# Tuning a minibinder against a CinA family protein

The target is a CinA family protein from Helicobacter anatolicus, or possibly one domain of it. The site spans its C-terminal helix, a neighboring strand and part of its N-terminal helix.

Target sequence: MKKNFSNAQKIVKKLIETKQTISCAESFTGGLISHCISQIPNASQCFYGGIVSYSNQAKNTLLFVPDLAIKKFNAVSKEVLELMLNGALKQFHTDFALASTGFAGPDGENVGKIFLGIKHKNGEKRLMEYHLNGDRRQIQTQGCILILQEFLLYLNFFSKTS

Starting 91-residue minibinder: MSEDYSDEKFKSYDDFIAFLADIQGELPKSGFYPGSFKPGRPLTPKQKEAKEKLLDKRIELSEQDLTPKEFYEKLAESRDEYLAAFEEDEQ

A model of the two together, with the target as the first chain:
Amino acid sequence: MKKNFSNAQKIVKKLIETKQTISCAESFTGGLISHCISQIPNASQCFYGGIVSYSNQAKNTLLFVPDLAIKKFNAVSKEVLELMLNGALKQFHTDFALASTGFAGPDGENVGKIFLGIKHKNGEKRLMEYHLNGDRRQIQTQGCILILQEFLLYLNFFSKTS
Amino acid sequence: MSEDYSDEKFKSYDDFIAFLADIQGELPKSGFYPGSFKPGRPLTPKQKEAKEKLLDKRIELSEQDLTPKEFYEKLAESRDEYLAAFEEDEQ
Repeated sequence: MKKNFSNAQKIVKKLIETKQTISCAESFTGGLISHCISQIPNASQCFYGGIVSYSNQAKNTLLFVPDLAIKKFNAVSKEVLELMLNGALKQFHTDFALASTGFAGPDGENVGKIFLGIKHKNGEKRLMEYHLNGDRRQIQTQGCILILQEFLLYLNFFSKTS
Repeated sequence: MSEDYSDEKFKSYDDFIAFLADIQGELPKSGFYPGSFKPGRPLTPKQKEAKEKLLDKRIELSEQDLTPKEFYEKLAESRDEYLAAFEEDEQ
């Protein structure tokens, strides 16, 4: 949690300085990414909001993910992850969106298989797959740490080139 | 180790990710982004600490005004420490 707070501070600072905005589309992380960002003072200047699309129906109705895509690719896939990113960008009209989907467990096959994504409104994207160890809470926390780290890396290099 | 790295700053996020994937291609089986990721056994406390140091170092170096060569050279020290944590466990 302290690492997430430090990274979130740097992210919010950089977004405010560059006048850029962010939204989130979360599944297995349950709002943890949005919480880490929103706890930073002045985050409302760059963070527009998030959707916790925990069910397939929520992905469809709130993020415009087609039911057929979920049936074809599974909700835990690169394809659905990108559709969630597109949905967040469309819903919130932000410069960036972050998204998460995955199996946090404890039951079922593929516990720890997660997808994390970053997408800019210009179409530039990063879709990442991880296979994490740990219990449900540890998987959710690790997912949040990973996406905040990768987004901060992205911002550090993206802002230098834009 | 490749000697083709440019002295120019990274021009885009795609260039940075490609560069990072190239230098991280020798990470242990429990590796992480970018690249292939296979499920592995849980990391020991020492291995987990080394991984966290490597990830933190990436952030630290990305905040400096470094050429790709300088970034790689400085990150390689942290990568070697990370890899050493796995060598002890394999013996």

Every structure and binding outcome here comes from modeling, with nothing measured. Each candidate is made from, and compared with, the best design so far, called the template. Mutations are always in the binder.

## The second helix and the aromatic patch

Q: Binder Tyr33, in a loop, grazes target Arg126 and Tyr130, while Glu63, in the second helix, forms a salt bridge with target Lys10. Predicted gain, loss or no change from Tyr33Arg with Glu63Arg?

A: A large loss, with no reliable placement of the binder. Both arginines would bring positive charge near basic target residues, so repulsion is plausible, though either could be responsible.

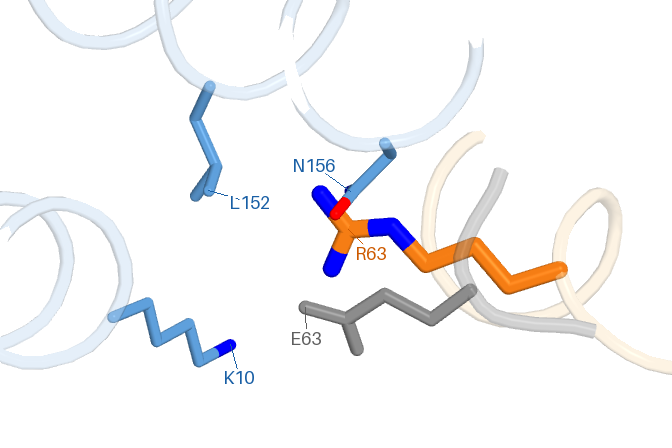
Glu63Arg near target Lys10, Leu152 and Asn156, with the old side chain gray, the new one orange and target residues blue. Dashes in these pictures mark polar contacts in a single prediction; a bond that most other predictions lack is treated as absent in the text.

Q: Leu55, in the second helix, rests against target Gln149, and Glu63 pairs with target Lys10. Is the prediction for Leu55Phe with Glu63Asp better, worse or a tie?

A: Worse, and the binder's position is uncertain. Aspartate keeps the charge but may fall short of the lysine, or the phenyl ring may be too bulky.

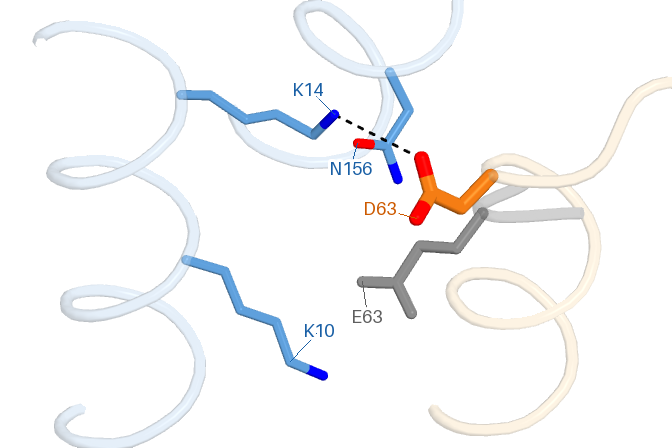
Glu63Asp near target Lys10, Lys14 and Asn156.

Q: Tyr13, in the first helix, lies against target Arg126 and Tyr154. Assume Tyr13Trp is introduced. Is binding predicted to drop?

A: No, it is predicted to rise, and this becomes the template. Trp13 keeps both partners and adds target Phe158, which binder Phe16 now touches too. The larger ring probably covers more of this aromatic patch in the current pose.

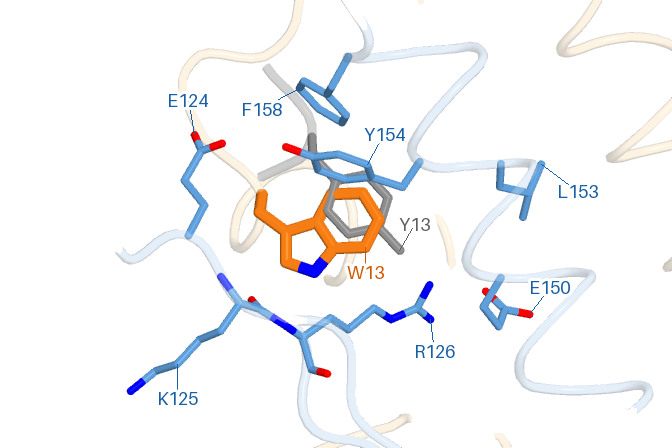
Tyr13Trp among target Arg126, Tyr154 and Phe158.

Q: In the second helix, Glu52 brushes target Lys3, and Ser62 hydrogen-bonds to target Asn156 beside Phe157. Does Glu52Lys with Ser62His make the modeled binder stick better?

A: No, predicted binding is far worse, and no dependable pose emerges. Lysine may repel target Lys3, and histidine may crowd a space suited to serine.

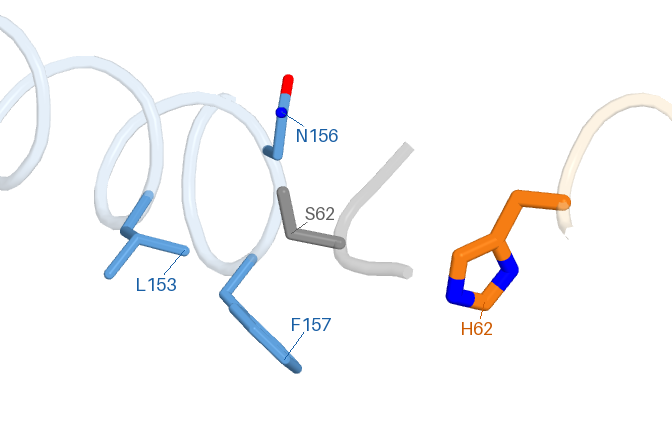
Ser62His near target Leu153, Asn156 and Phe157.

Q: Trp13 touches target Arg126, Tyr154 and Phe158, while Arg79, in the third helix, has no lasting target contact. Is a gain, loss or no change expected from Trp13Phe with Arg79Ser?

A: A large loss, without a trustworthy pose. The smaller ring may cover the patch less well, but Arg79Ser could also affect the binder's fold.

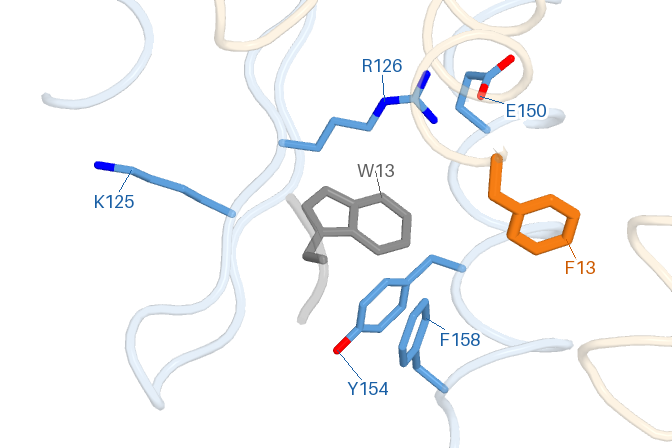
Trp13Phe near target Arg126, Tyr154 and Phe158.

Q: Phe16, in the first helix, meets target Leu153, Phe157 and Phe158, while loop residue Leu43 has no regular partner. How would you tag the prediction for Phe16Leu with Leu43Met: better, worse or tie?

A: Better, and both mutations enter the template. Leu16 keeps the phenylalanines, and Met43 remains unengaged. Binder Leu20 now reaches target Leu153, Phe37 meets target His131, and Asp56 hydrogen-bonds to target Gln149, although Trp13 loses Phe158. A smaller residue at 16 may let its neighbors settle, but neither mutation is tested alone.

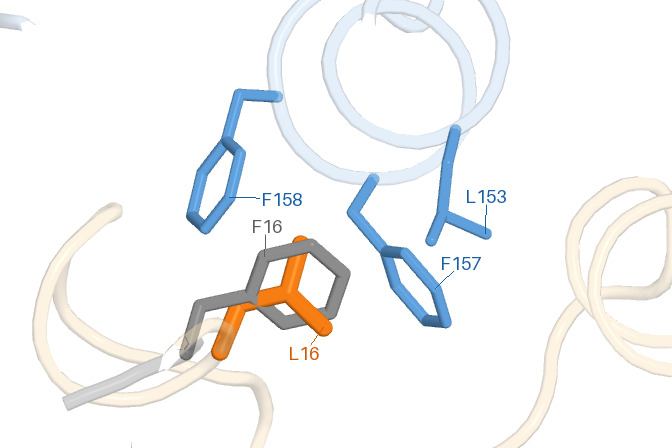
Phe16Leu beside target Leu153, Phe157 and Phe158.

## The loop and the flanking helices

Q: Neither loop residue Gly31 nor third-helix Glu81 holds a steady target contact. With Gly31Ser and Glu81Asp, is binding predicted to drop?

A: Yes, it is predicted to drop. Neither new residue engages the target, yet the binder shifts and its Phe10 loses target Phe158. The contacts offer no clear cause.

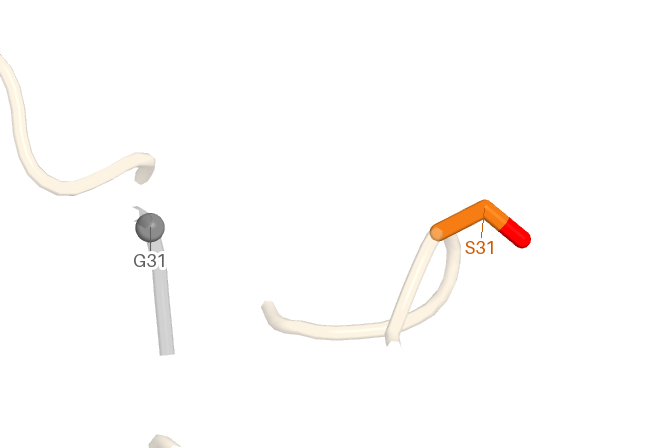
Gly31Ser, with no target residue close enough to show.

Q: Trp13 now nestles among target Ile118, Glu124, Lys125, Arg126 and Tyr154. Does Trp13Tyr improve predicted binding?

A: No, it makes predicted binding far worse. The binder shifts, and Tyr13 lies against target Arg126, Leu153, Tyr154, Phe157 and Phe158. Binder Phe10 and Leu16 lose Phe158, and Asp56 loses its hydrogen bond. This template seems to rely on tryptophan to hold its position.

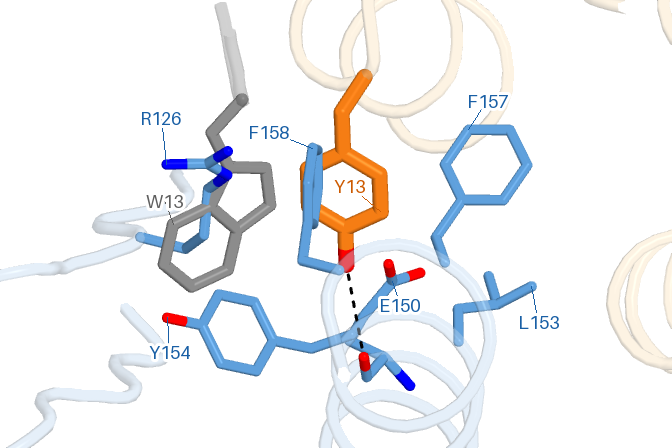
Trp13Tyr near target Arg126, Tyr154, Phe157 and Phe158.

Q: In the loop, Ser36 skims target His131, Leu132 and Asn133, and Pro42 just reaches Asn133. Predicted gain, loss or no change from Ser36Leu with Pro42Thr?

A: A large loss. Neither replacement holds a contact, and the binder moves, with Trp13 leaving target Ile118 for Phe157 and Lys160. A change in loop shape may be responsible.

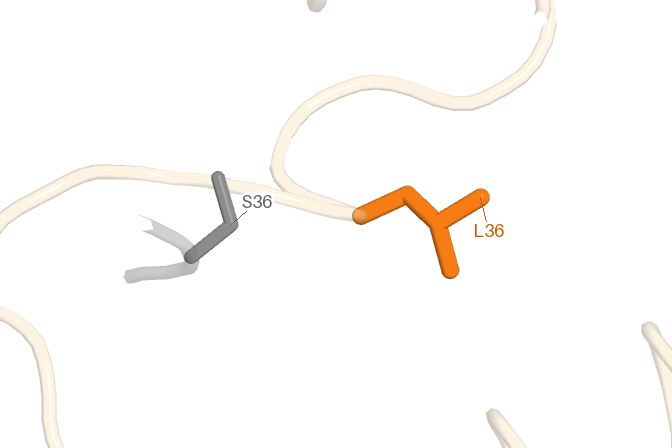
Ser36Leu, with no target residue within drawing range.

Q: Leu55 lightly touches target Leu146 and Gln149, and Ser62 hydrogen-bonds to target Asn156. Is Leu55Ser with Ser62Thr predicted to be better, worse or a tie?

A: Worse. Ser55 only grazes Gln149, while Thr62 keeps the hydrogen bond and adds target Leu153 and a backbone bond to Lys160. However, the pose shifts, and binder Phe10 loses target Phe157 and Phe158. The local additions apparently do not offset the rearrangement.

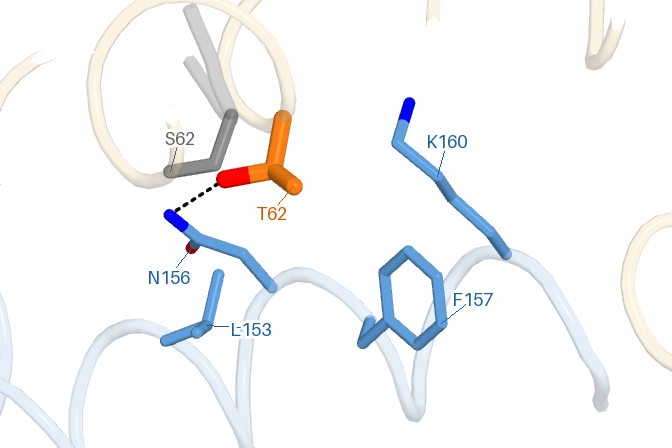
Ser62Thr beside target Leu153, Asn156, Phe157 and Lys160.

Q: Trp13 sits between target Ile118, Arg126 and Tyr154. Arg58, in the second helix, touches target Leu153 and forms a salt bridge with Glu150. Suppose Trp13Tyr and Arg58Ile are introduced. Is binding expected to fall?

A: Yes, steeply, and the model cannot place the binder with confidence. Trp13Tyr alone already causes a large predicted loss on this template, so the effect of Arg58Ile is unclear.

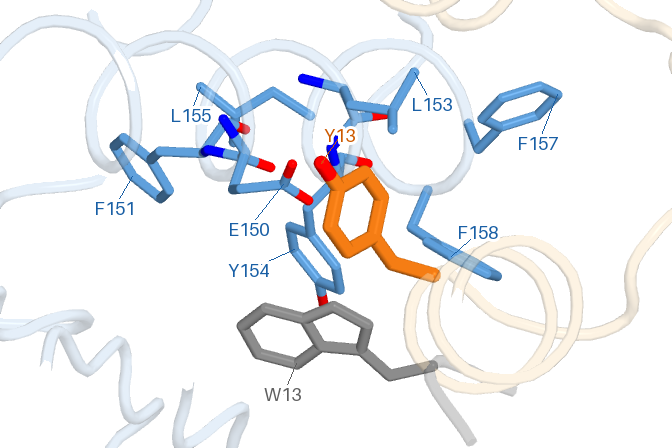
Trp13Tyr near target Leu153, Tyr154, Phe157 and Phe158.

Q: Trp13 occupies that same spot, while Lys48, in the second helix, has no consistent target partner. Does Trp13Tyr with Lys48Phe make the modeled binder stick better?

A: Yes, predicted binding improves, and both mutations join the template. Tyr13 keeps target Arg126 and Tyr154, and Phe48 settles against target Leu132, Gln142 and Leu146. The binder shifts, and its Gly35 forms a backbone hydrogen bond with target Glu129. Since Trp13Tyr alone is unfavorable, Lys48Phe appears to drive the gain, probably by covering the leucines with a nonpolar ring.

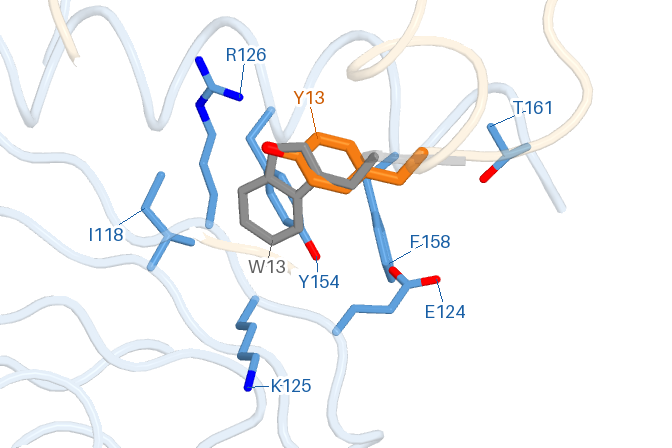
Trp13Tyr near target Arg126, Tyr154 and Phe158.

## Around the interface and along the target's long helix

Q: Loop residue Pro39 and third-helix Pro68 make no persistent target contact. Gain, loss or no change in the prediction from Pro39Val with Pro68Lys?

A: Essentially no change, so the template stays. Neither replacement engages the target, which may explain the tolerance, although binder Gln64 loses its backbone bond to target Lys160.

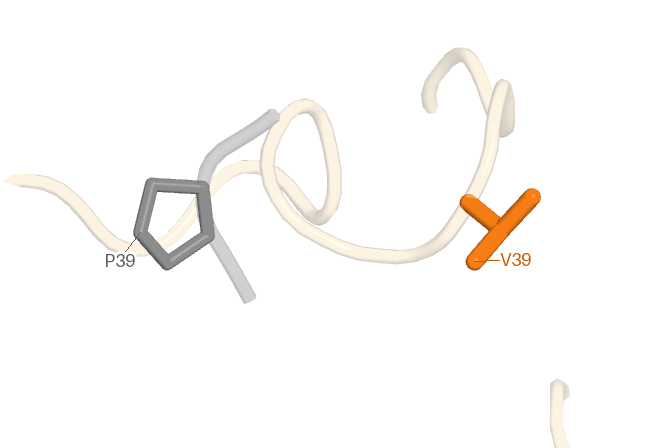
Pro39Val, with no target residue near enough to draw.

Q: Arg58 now touches target Leu153 without its earlier salt bridge. Which tag fits the prediction for Arg58Ala: better, worse or tie?

A: Better, making this the template. Ala58 still touches Leu153. Binder Tyr13 trades target Arg126 and Tyr154 for Phe158 and Thr161, while Ile17 picks up Tyr154. Small, helix-friendly alanine probably suits this nonpolar spot better than a long, charged chain with no salt bridge.

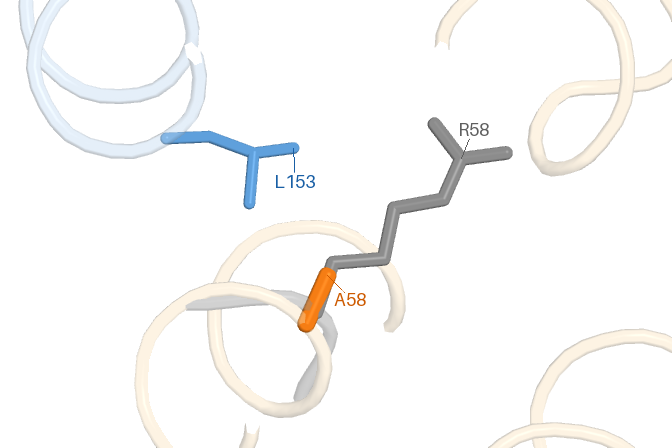
Arg58Ala beside target Leu153.

Q: Asp14, in the first helix, sits near the like-charged target Glu124, and Ile59, in the second, fits against target Gln149, Leu152 and Leu153. Assume Asp14Lys and Ile59Phe are introduced. Is binding predicted to drop?

A: Yes, a drop is predicted. The new lysine finds no steady partner. Phe59 keeps Leu152 but exchanges Gln149 and Leu153 for target Lys10 and Lys14, and binder Glu63 switches its salt bridge from Lys10 to target Lys14. The ring may fit less well than isoleucine, though the two mutations cannot be separated.

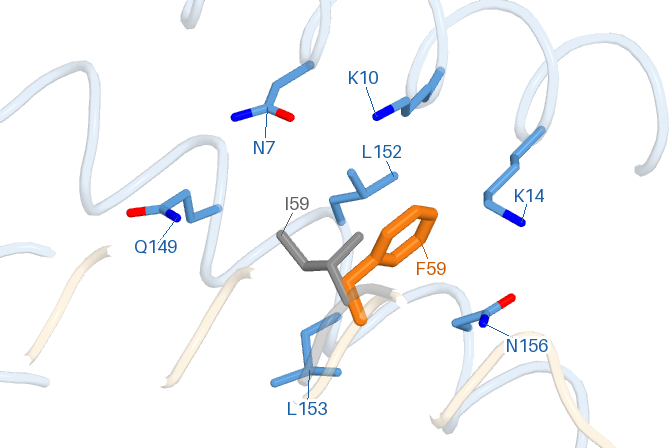
Ile59Phe near target Lys10, Lys14, Leu152 and Leu153.

Q: Leu20, in the first helix, presses against target Arg126, Leu153 and Tyr154. Does Leu20Asn strengthen predicted binding?

A: No, it weakens predicted binding. Asn20 holds none of those contacts, and binder Tyr13 loses target Phe158 and Thr161. A polar amide is probably a poor match for this largely hydrophobic surface.

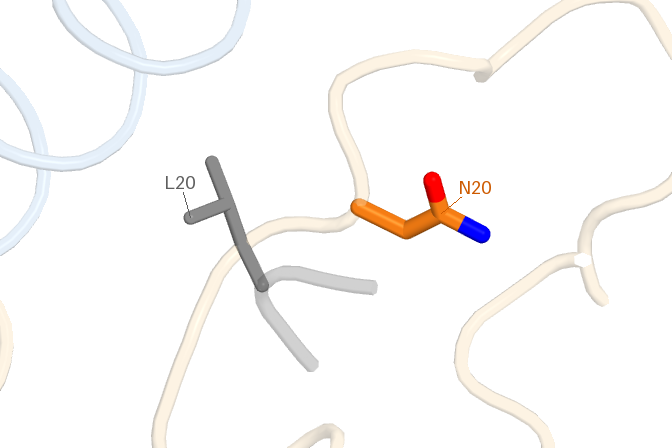
Leu20Asn, with no target residue close enough to appear.

Q: Loop residue Pro42 now rests on target His131 and Asn133. Predicted gain, loss or no change from Pro42Gly?

A: A loss. Gly42 makes a backbone hydrogen bond to Asn133 but gives up the ring's contacts. Glycine probably also loosens a loop that proline stiffens.

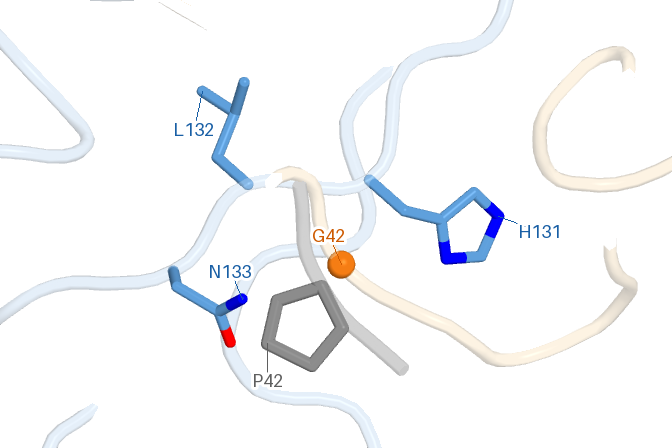
Pro42Gly beside target His131, Leu132 and Asn133.

## What the target wants from a binder

The best design carries Phe16Leu, Leu43Met, Lys48Phe and Arg58Ala, with position 13 back to tyrosine. It is predicted to bind far better than the start, with a confidently modeled interface.

Final sequence: MSEDYSDEKFKSYDDLIAFLADIQGELPKSGFYPGSFKPGRPMTPKQFEAKEKLLDKAIELSEQDLTPKEFYEKLAESRDEYLAAFEEDEQ

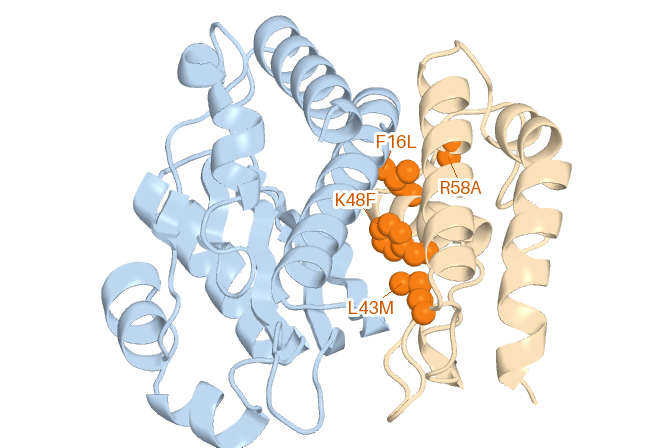
The whole final complex, with the target pale blue, the binder pale orange and side chains that differ from the start as orange spheres.

The predictions favor nonpolar cover along the target's C-terminal helix. Binder Phe48 covers target Leu132, Ile145 and Leu146. Leu20, a small Ala58 and a branched Ile59 surround target Leu153, while Phe10, Leu16, Phe19 and Phe71 gather on target Phe157. The preferred ring at binder position 13 depends on context: tryptophan does better before Phe48 arrives, and tyrosine serves alongside it.

Polar contacts frame this core. Acidic binder residues at 52 and 56 pair with target Lys3, Glu63 with target Lys10, and Glu26 with target Arg126. A small Ser62 hydrogen-bonds to target Asn156, and the loop bonds through its backbone to target His131, with Pro42 alongside.

The predictions argue against asparagine at binder position 20, glycine at 42, and giving up Trp13 without a compensating contact. Less certainly, because these mutations come in pairs, they discourage positive charge facing the target's lysines and bulky rings at 55, 59 or 62.